# Minibinder mutations against UPF0102 protein KDK51_09080

Target, the bacterial UPF0102 protein KDK51_09080: MNALGKQAEQEACRYLKKQGYQILAQNWRHHFGEIDIIAQDAQELVFVEVKSLTNSQTFDPMDHITHKKINTLRKLAQSYTSNLVKDIDQRIDIILVYCDTLPWRIDHFKDAIE

Starting binder: DEERERLKREYADLFRSLRRQYDAAYDAVPADERRRRELRKEIAAAFREALRLFGDDSDEVIYHFLPR

Here is the predicted structure of the unmutated complex.
Amino acid sequence: MNALGKQAEQEACRYLKKQGYQILAQNWRHHFGEIDIIAQDAQELVFVEVKSLTNSQTFDPMDHITHKKINTLRKLAQSYTSNLVKDIDQRIDIILVYCDTLPWRIDHFKDAIE
Amino acid sequence: DEERERLKREYADLFRSLRRQYDAAYDAVPADERRRRELRKEIAAAFREALRLFGDDSDEVIYHFLPR
């Protein structure tokens, strides 16, 4: 993950805190992958994928939202939840961070991944 | 097979249209926040549907939402 991607994740966290979310983890790693942000929105556990965008360029091919990436996110979310008291609602969100403007713009797409 | 490709073209058009509408709502003076919220819900639903319909091919379609 490059420096811009790390900054975009920090901006996403700042946005989520401002919206009233509690940040539970950043870059939560398991041996088969990583979740960018784990947060709680009231009674719902939220797993967030952050995508940074620069100067209207397309996605980096390495950062594409693929079926494989989605399945990995689902497995990681399950792994995280298995360590908690069960029966918490959960969802997966996408946040786009537009790094070509000041201040950086955030678009939050709630429940964009099943 | 022909149906799948037709659906991909339809969703590509949908994502291009959603991008145009979303940018227009953002660029409005004053910014049209109610419209942006409604569009974000539509965009999220479109993401979910594209992922469901196209699986590993979803990026072919979803990338049309990305800014140029």

All structures and binding outcomes here were computed predictions, and none came from an assay.

## 1. R48→M

The starting binder served as the template, the best design so far. Its R48, in helix 2, hydrogen-bonded to the backbone of target D111 and lay against A112 and E114. For R48→M, the model expected binding to fall. The mutant could not be placed reliably, perhaps because methionine cannot donate that hydrogen bond.

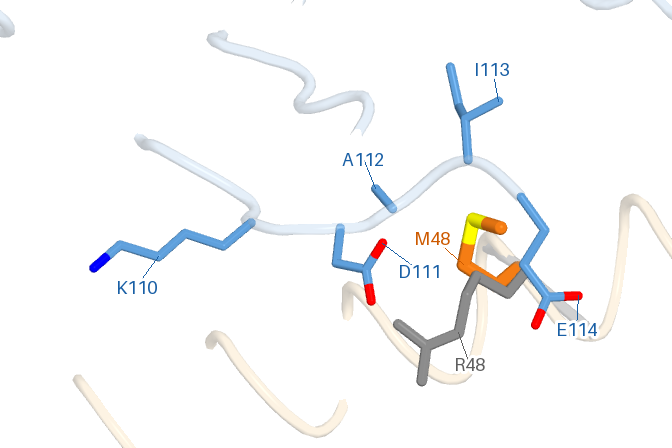
R48→M overlaid on the template's pose near target D111, A112 and E114, with the old side chain gray, the new one orange and target residues blue. Here and below, any dashes link polar atoms that lie close in one sampled model; only those that persist from model to model count as bonds in the text.

## 2. G55→Q

Binder G55, in a loop, only grazed target H67. G55→Q was predicted to come out behind the template. Its position on the target was uncertain; the loop may have needed glycine's flexibility.

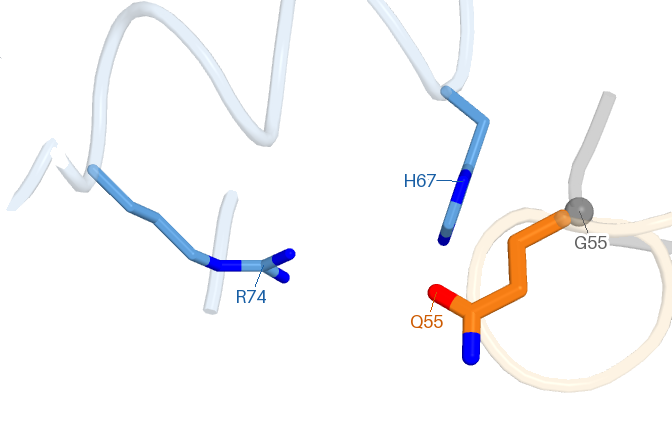
G55→Q overlaid on the template's pose near target H67 and R74.

## 3. L66→V

Binder L66, in helix 3, rested against target F59. Relative to the template, L66→V weakened the predicted interaction. No dependable complex emerged. Valine is shorter and less suited to a helix, and either could have mattered.

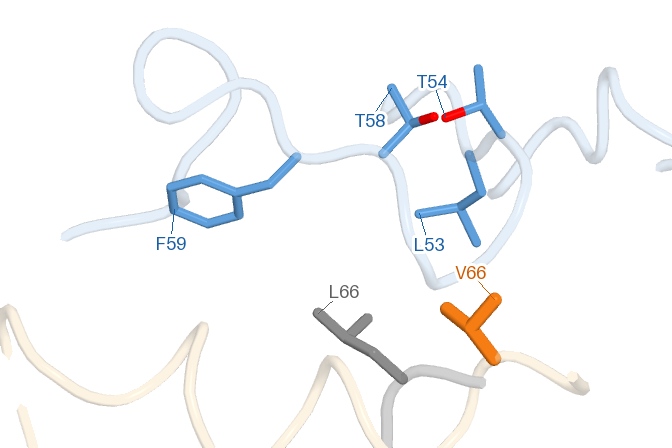
L66→V near target L53 and F59.

## 4. R40→F

Binder R40, in helix 2, leaned on target F109. Given R40→F, the binder was expected to bind worse. The model settled on no clear arrangement, so an aromatic neighbour for F109 was apparently not enough.

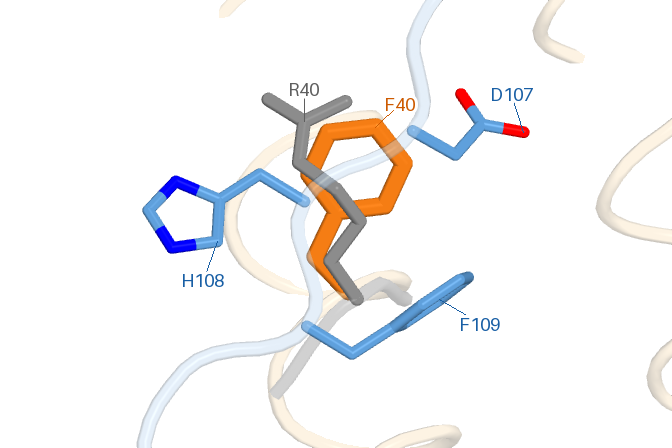
R40→F overlaid on the template's pose near target D107, H108 and F109.

## 5. R19→V

Binder R19, in helix 1, hydrogen-bonded to target Y98 but sat near the like charge of R105. Computed against the template, R19→V was negative for binding. Its placement was unreliable, suggesting that the hydrogen bond was worth more than any relief from repulsion.

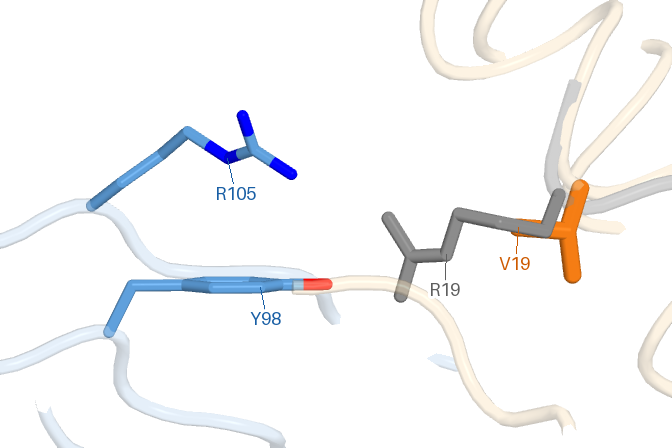
R19→V overlaid on the template's pose near target Y98 and R105.

## 6. R48→K

Lysine kept the charge of binder R48, which touched target D111, A112 and E114. With R48→K, predicted binding deteriorated. The complex was poorly defined. Since methionine also fell short, arginine's reach and flat, hydrogen-bonding tip probably mattered beyond its charge.

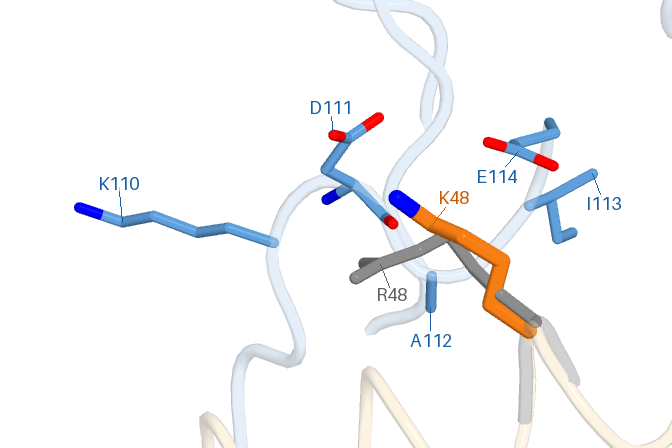
R48→K overlaid on the template's pose near target D111, A112 and E114.

## 7. F65→Y

Binder F65, in helix 3, sat against target F109. For F65→Y, the model expected a drop in binding. It found no trustworthy fit, possibly because the added hydroxyl was costly to bury in nonpolar surroundings.

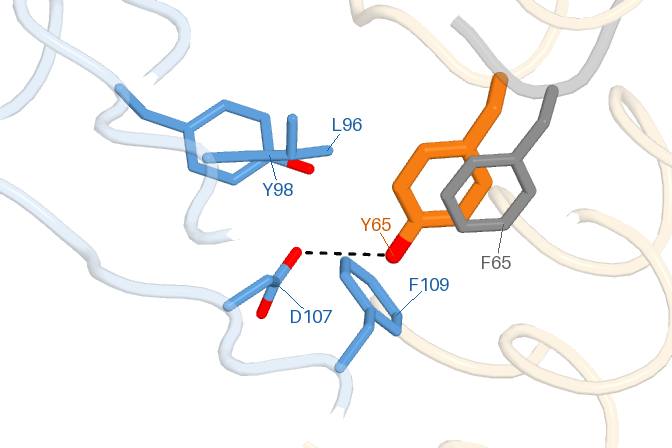
F65→Y near target L96, Y98, D107 and F109.

## 8. D59→M

Binder D59, in helix 3, nestled against target H64 and I65, hydrogen-bonding to the histidine and to the I65 backbone. D59→M was forecast to trail the template. The binding geometry was unresolved, and methionine would have been a poor substitute for the carboxylate in those bonds.

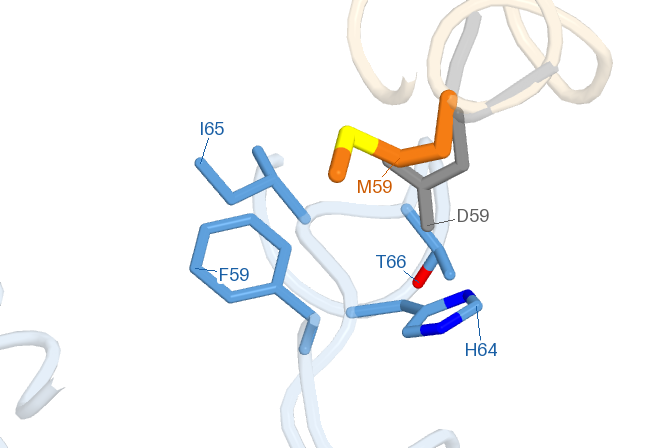
D59→M overlaid on the template's pose near target H64 and I65.

## 9. I43→L

Binder I43, in helix 2, pressed against target F109. Compared with the template, I43→L made the modelled interaction weaker. The mutant had no convincing placement. Leucine matches isoleucine in size, so side-chain shape probably counted here.

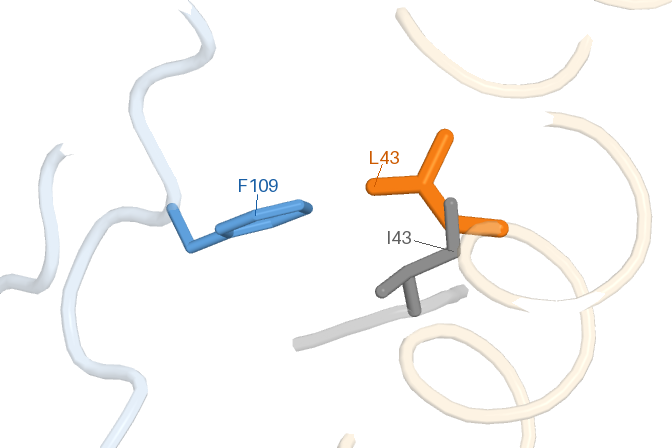
I43→L beside target F109.

## 10. G55→H

Histidine replaced binder G55, the loop residue that skimmed target H67. With G55→H, the binder was predicted to hold the target less well. As with glutamine, the complex was uncertain, consistent with a turn that needed flexibility or had little room.

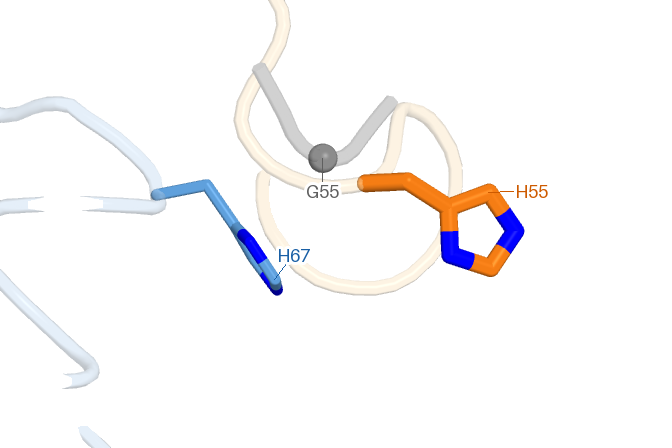
G55→H overlaid on the template's pose near target H67.

## 11. R48→Y

Tyrosine took the place of binder R48, beside target D111, A112 and E114. The computed effect of R48→Y on binding was unfavorable. No credible fit was found. Like methionine and lysine, tyrosine presumably could not reproduce arginine's hold on the D111 backbone.

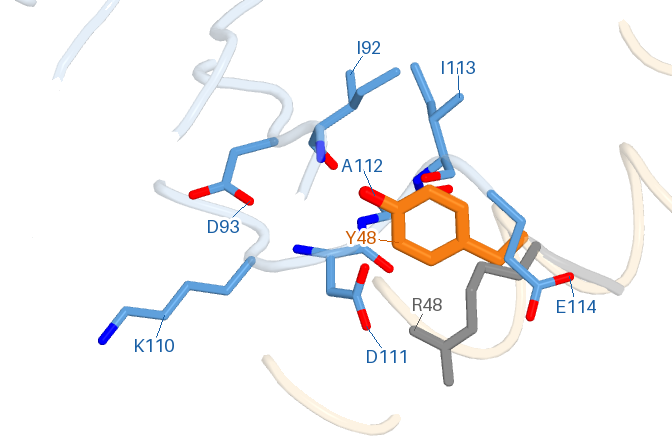
R48→Y overlaid on the template's pose near target D111, A112 and E114.

## 12. R19→G

This mutation removed the side chain of binder R19, which bonded to target Y98 near R105. Under R19→G, modelled binding declined from the template's level. The binder's position was again doubtful. Glycine, like valine, could not supply the hydrogen bond, and may also have loosened helix 1.

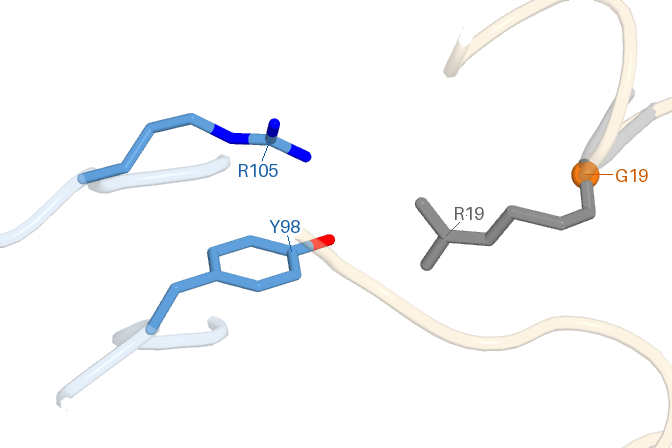
R19→G overlaid on the template's pose near target Y98 and R105.

## 13. R40→E

Glutamate reversed the charge of binder R40, next to target F109. For R40→E, the model expected binding to rise sharply, and this mutant became the template.

E40 still touched target F109. Binder Y22 now met that ring too, and binder D56 gained a hydrogen bond to target H67, while binder D59 lost its bond to target H64. These contacts did not clearly explain so large a gain. Removing the positive charge had not sufficed with phenylalanine, so the acid itself may have helped, perhaps by steadying the arginine-rich helix 2.

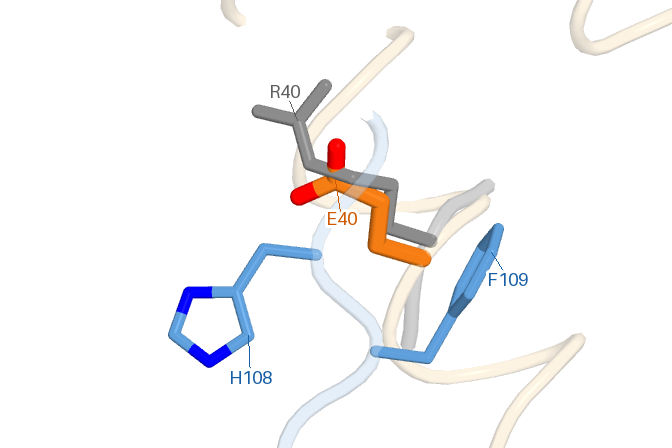
R40→E near target H108 and F109.

## 14. L51→F

Binder L51, in helix 2, contacted target I70. L51→F was predicted to finish far ahead of the template, and was carried forward alongside R40→E.

F51 reached target I65, I70, I94 and I113. Binder D59 regained its hydrogen bond to target H64, and binder F65 and L66 met target L96 and L53, respectively. The larger ring probably filled an isoleucine-lined hollow that leucine had only partly occupied, helping helix 3 to settle as well.

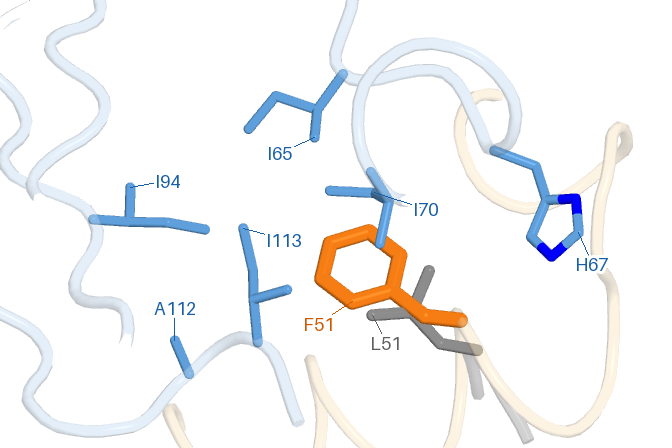
L51→F among target I65, I70, I94 and I113.

## 15. I43→Q

Binder I43 still lay against target F109. Relative to the template, I43→Q made the predicted interaction much weaker. The mutant could not be positioned with confidence, and a polar amide was probably a poor partner for the ring.

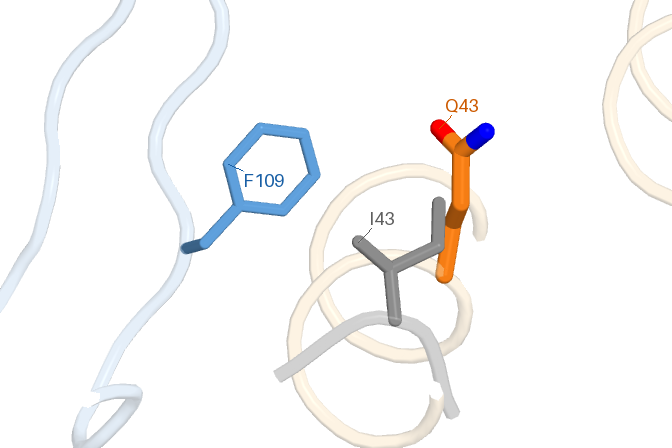
I43→Q overlaid on the template's pose beside target F109.

## 16. I43→M

Methionine offered another nonpolar replacement for binder I43 against target F109. Given I43→M, the binder was expected to bind far worse.

M43 kept the F109 contact, but other contacts shifted. Binder R19 formed a salt bridge with target D107, and binder Y22 gained target R105 while losing F109. Binder D59 lost its hydrogen bonds to target H64 and the I65 backbone. Taken with leucine and glutamine, this suggested that isoleucine's compact, branched shape helped seat the whole binder.

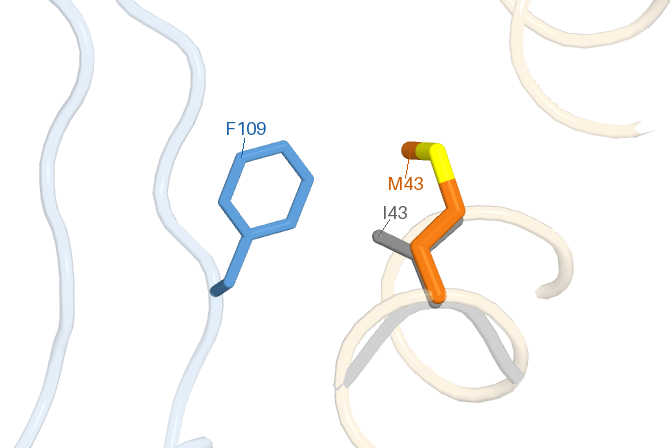
I43→M beside target F109.

## 17. L66→F

In the current template, binder L66 rested on target L53. Computed against that template, L66→F was about flat for binding, and it was not kept.

F66 touched target L53, H64 and L96, and binder D59 gained a hydrogen bond to the target H67 backbone. However, binder F47, F51 and D59 lost their respective links to target F109, I65 and H64. Gains and losses seemed to cancel, so the position appeared to tolerate a larger residue better than the smaller valine.

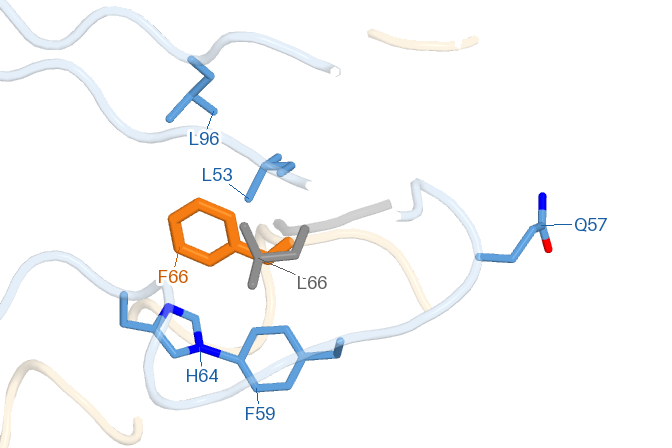
L66→F near target L53, H64 and L96.

## 18. A44→K

Binder A44, in helix 2, sat against target A112. With A44→K, predicted binding deteriorated severely. No reliable complex was obtained, probably because a long, charged side chain did not fit where the alanines had met.

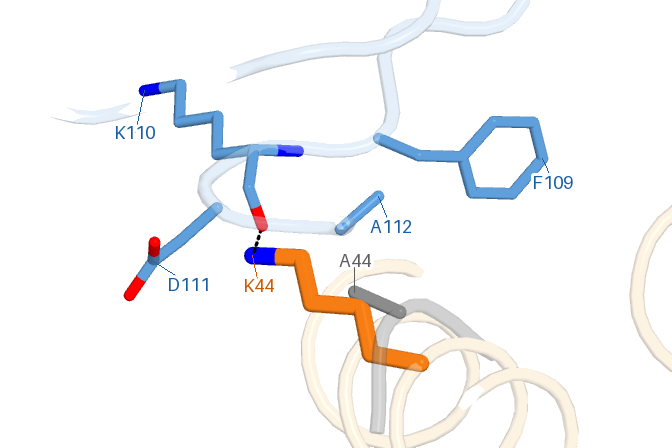
A44→K overlaid on the template's pose near target D111 and A112.

## 19. P67→K

Binder P67, at the end of helix 3, touched target Y98. For P67→K, the model expected binding to rise, and the mutant became the template.

K67 made no lasting contact with the target. Instead, binder R68 settled against target Y98 and formed a salt bridge with D100, while binder L66 moved from target L53 to L96. The benefit was probably indirect, with the removal of proline freeing the tail to rearrange.

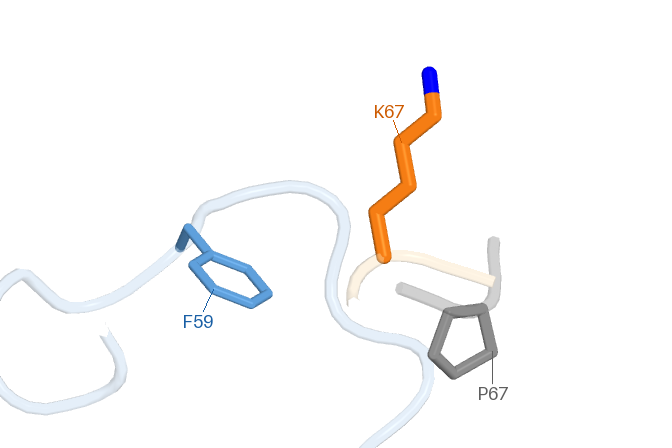
P67→K near target F59, with the old binder overlaid on the new pose.

## The resulting design

The best design carried R40→E/L51→F/P67→K. It had a confidently modelled interface and was predicted to bind far better than the starting binder.

Final sequence: DEERERLKREYADLFRSLRRQYDAAYDAVPADERRRRELEKEIAAAFREAFRLFGDDSDEVIYHFLKR

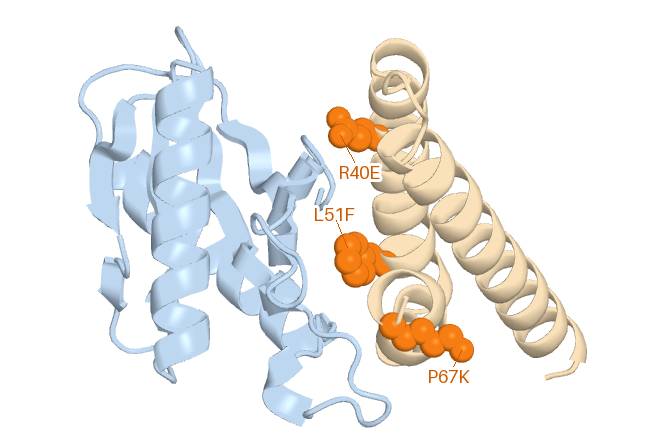
The whole final complex, with the target pale blue, the binder pale orange and side chains that differ from the start as orange spheres.

## What the target wanted from a binder

The predictions favored close nonpolar packing around target F109, with isoleucine at binder position 43 and phenylalanine at 65, accompanied by binder Y22 and F47. They also favored phenylalanine at binder position 51 for the target's I65, I70 and I113 patch, a small alanine at 44 facing target A112, and leucine or phenylalanine at 66 near target L96.

Among polar residues, they favored binder R48 for the target D111 backbone, binder R19 for target Y98, and binder D59 for target H64 and the I65 backbone. Glutamate was preferred at binder position 40, for reasons that stayed unclear. Lysine in place of binder P67 appeared to let R68 reach target D100. The final model also paired binder D23 with target R105 and binder R36 with target D107, though neither binder position was mutated.

The predictions argued against adding bulk at binder positions 44 and 55, shortening 66, and replacing the hydrogen-bonding residues at 19, 48 and 59. Even the conservative mutations I43→L, R48→K and F65→Y lowered predicted binding, suggesting that exact shape mattered as much as chemical class.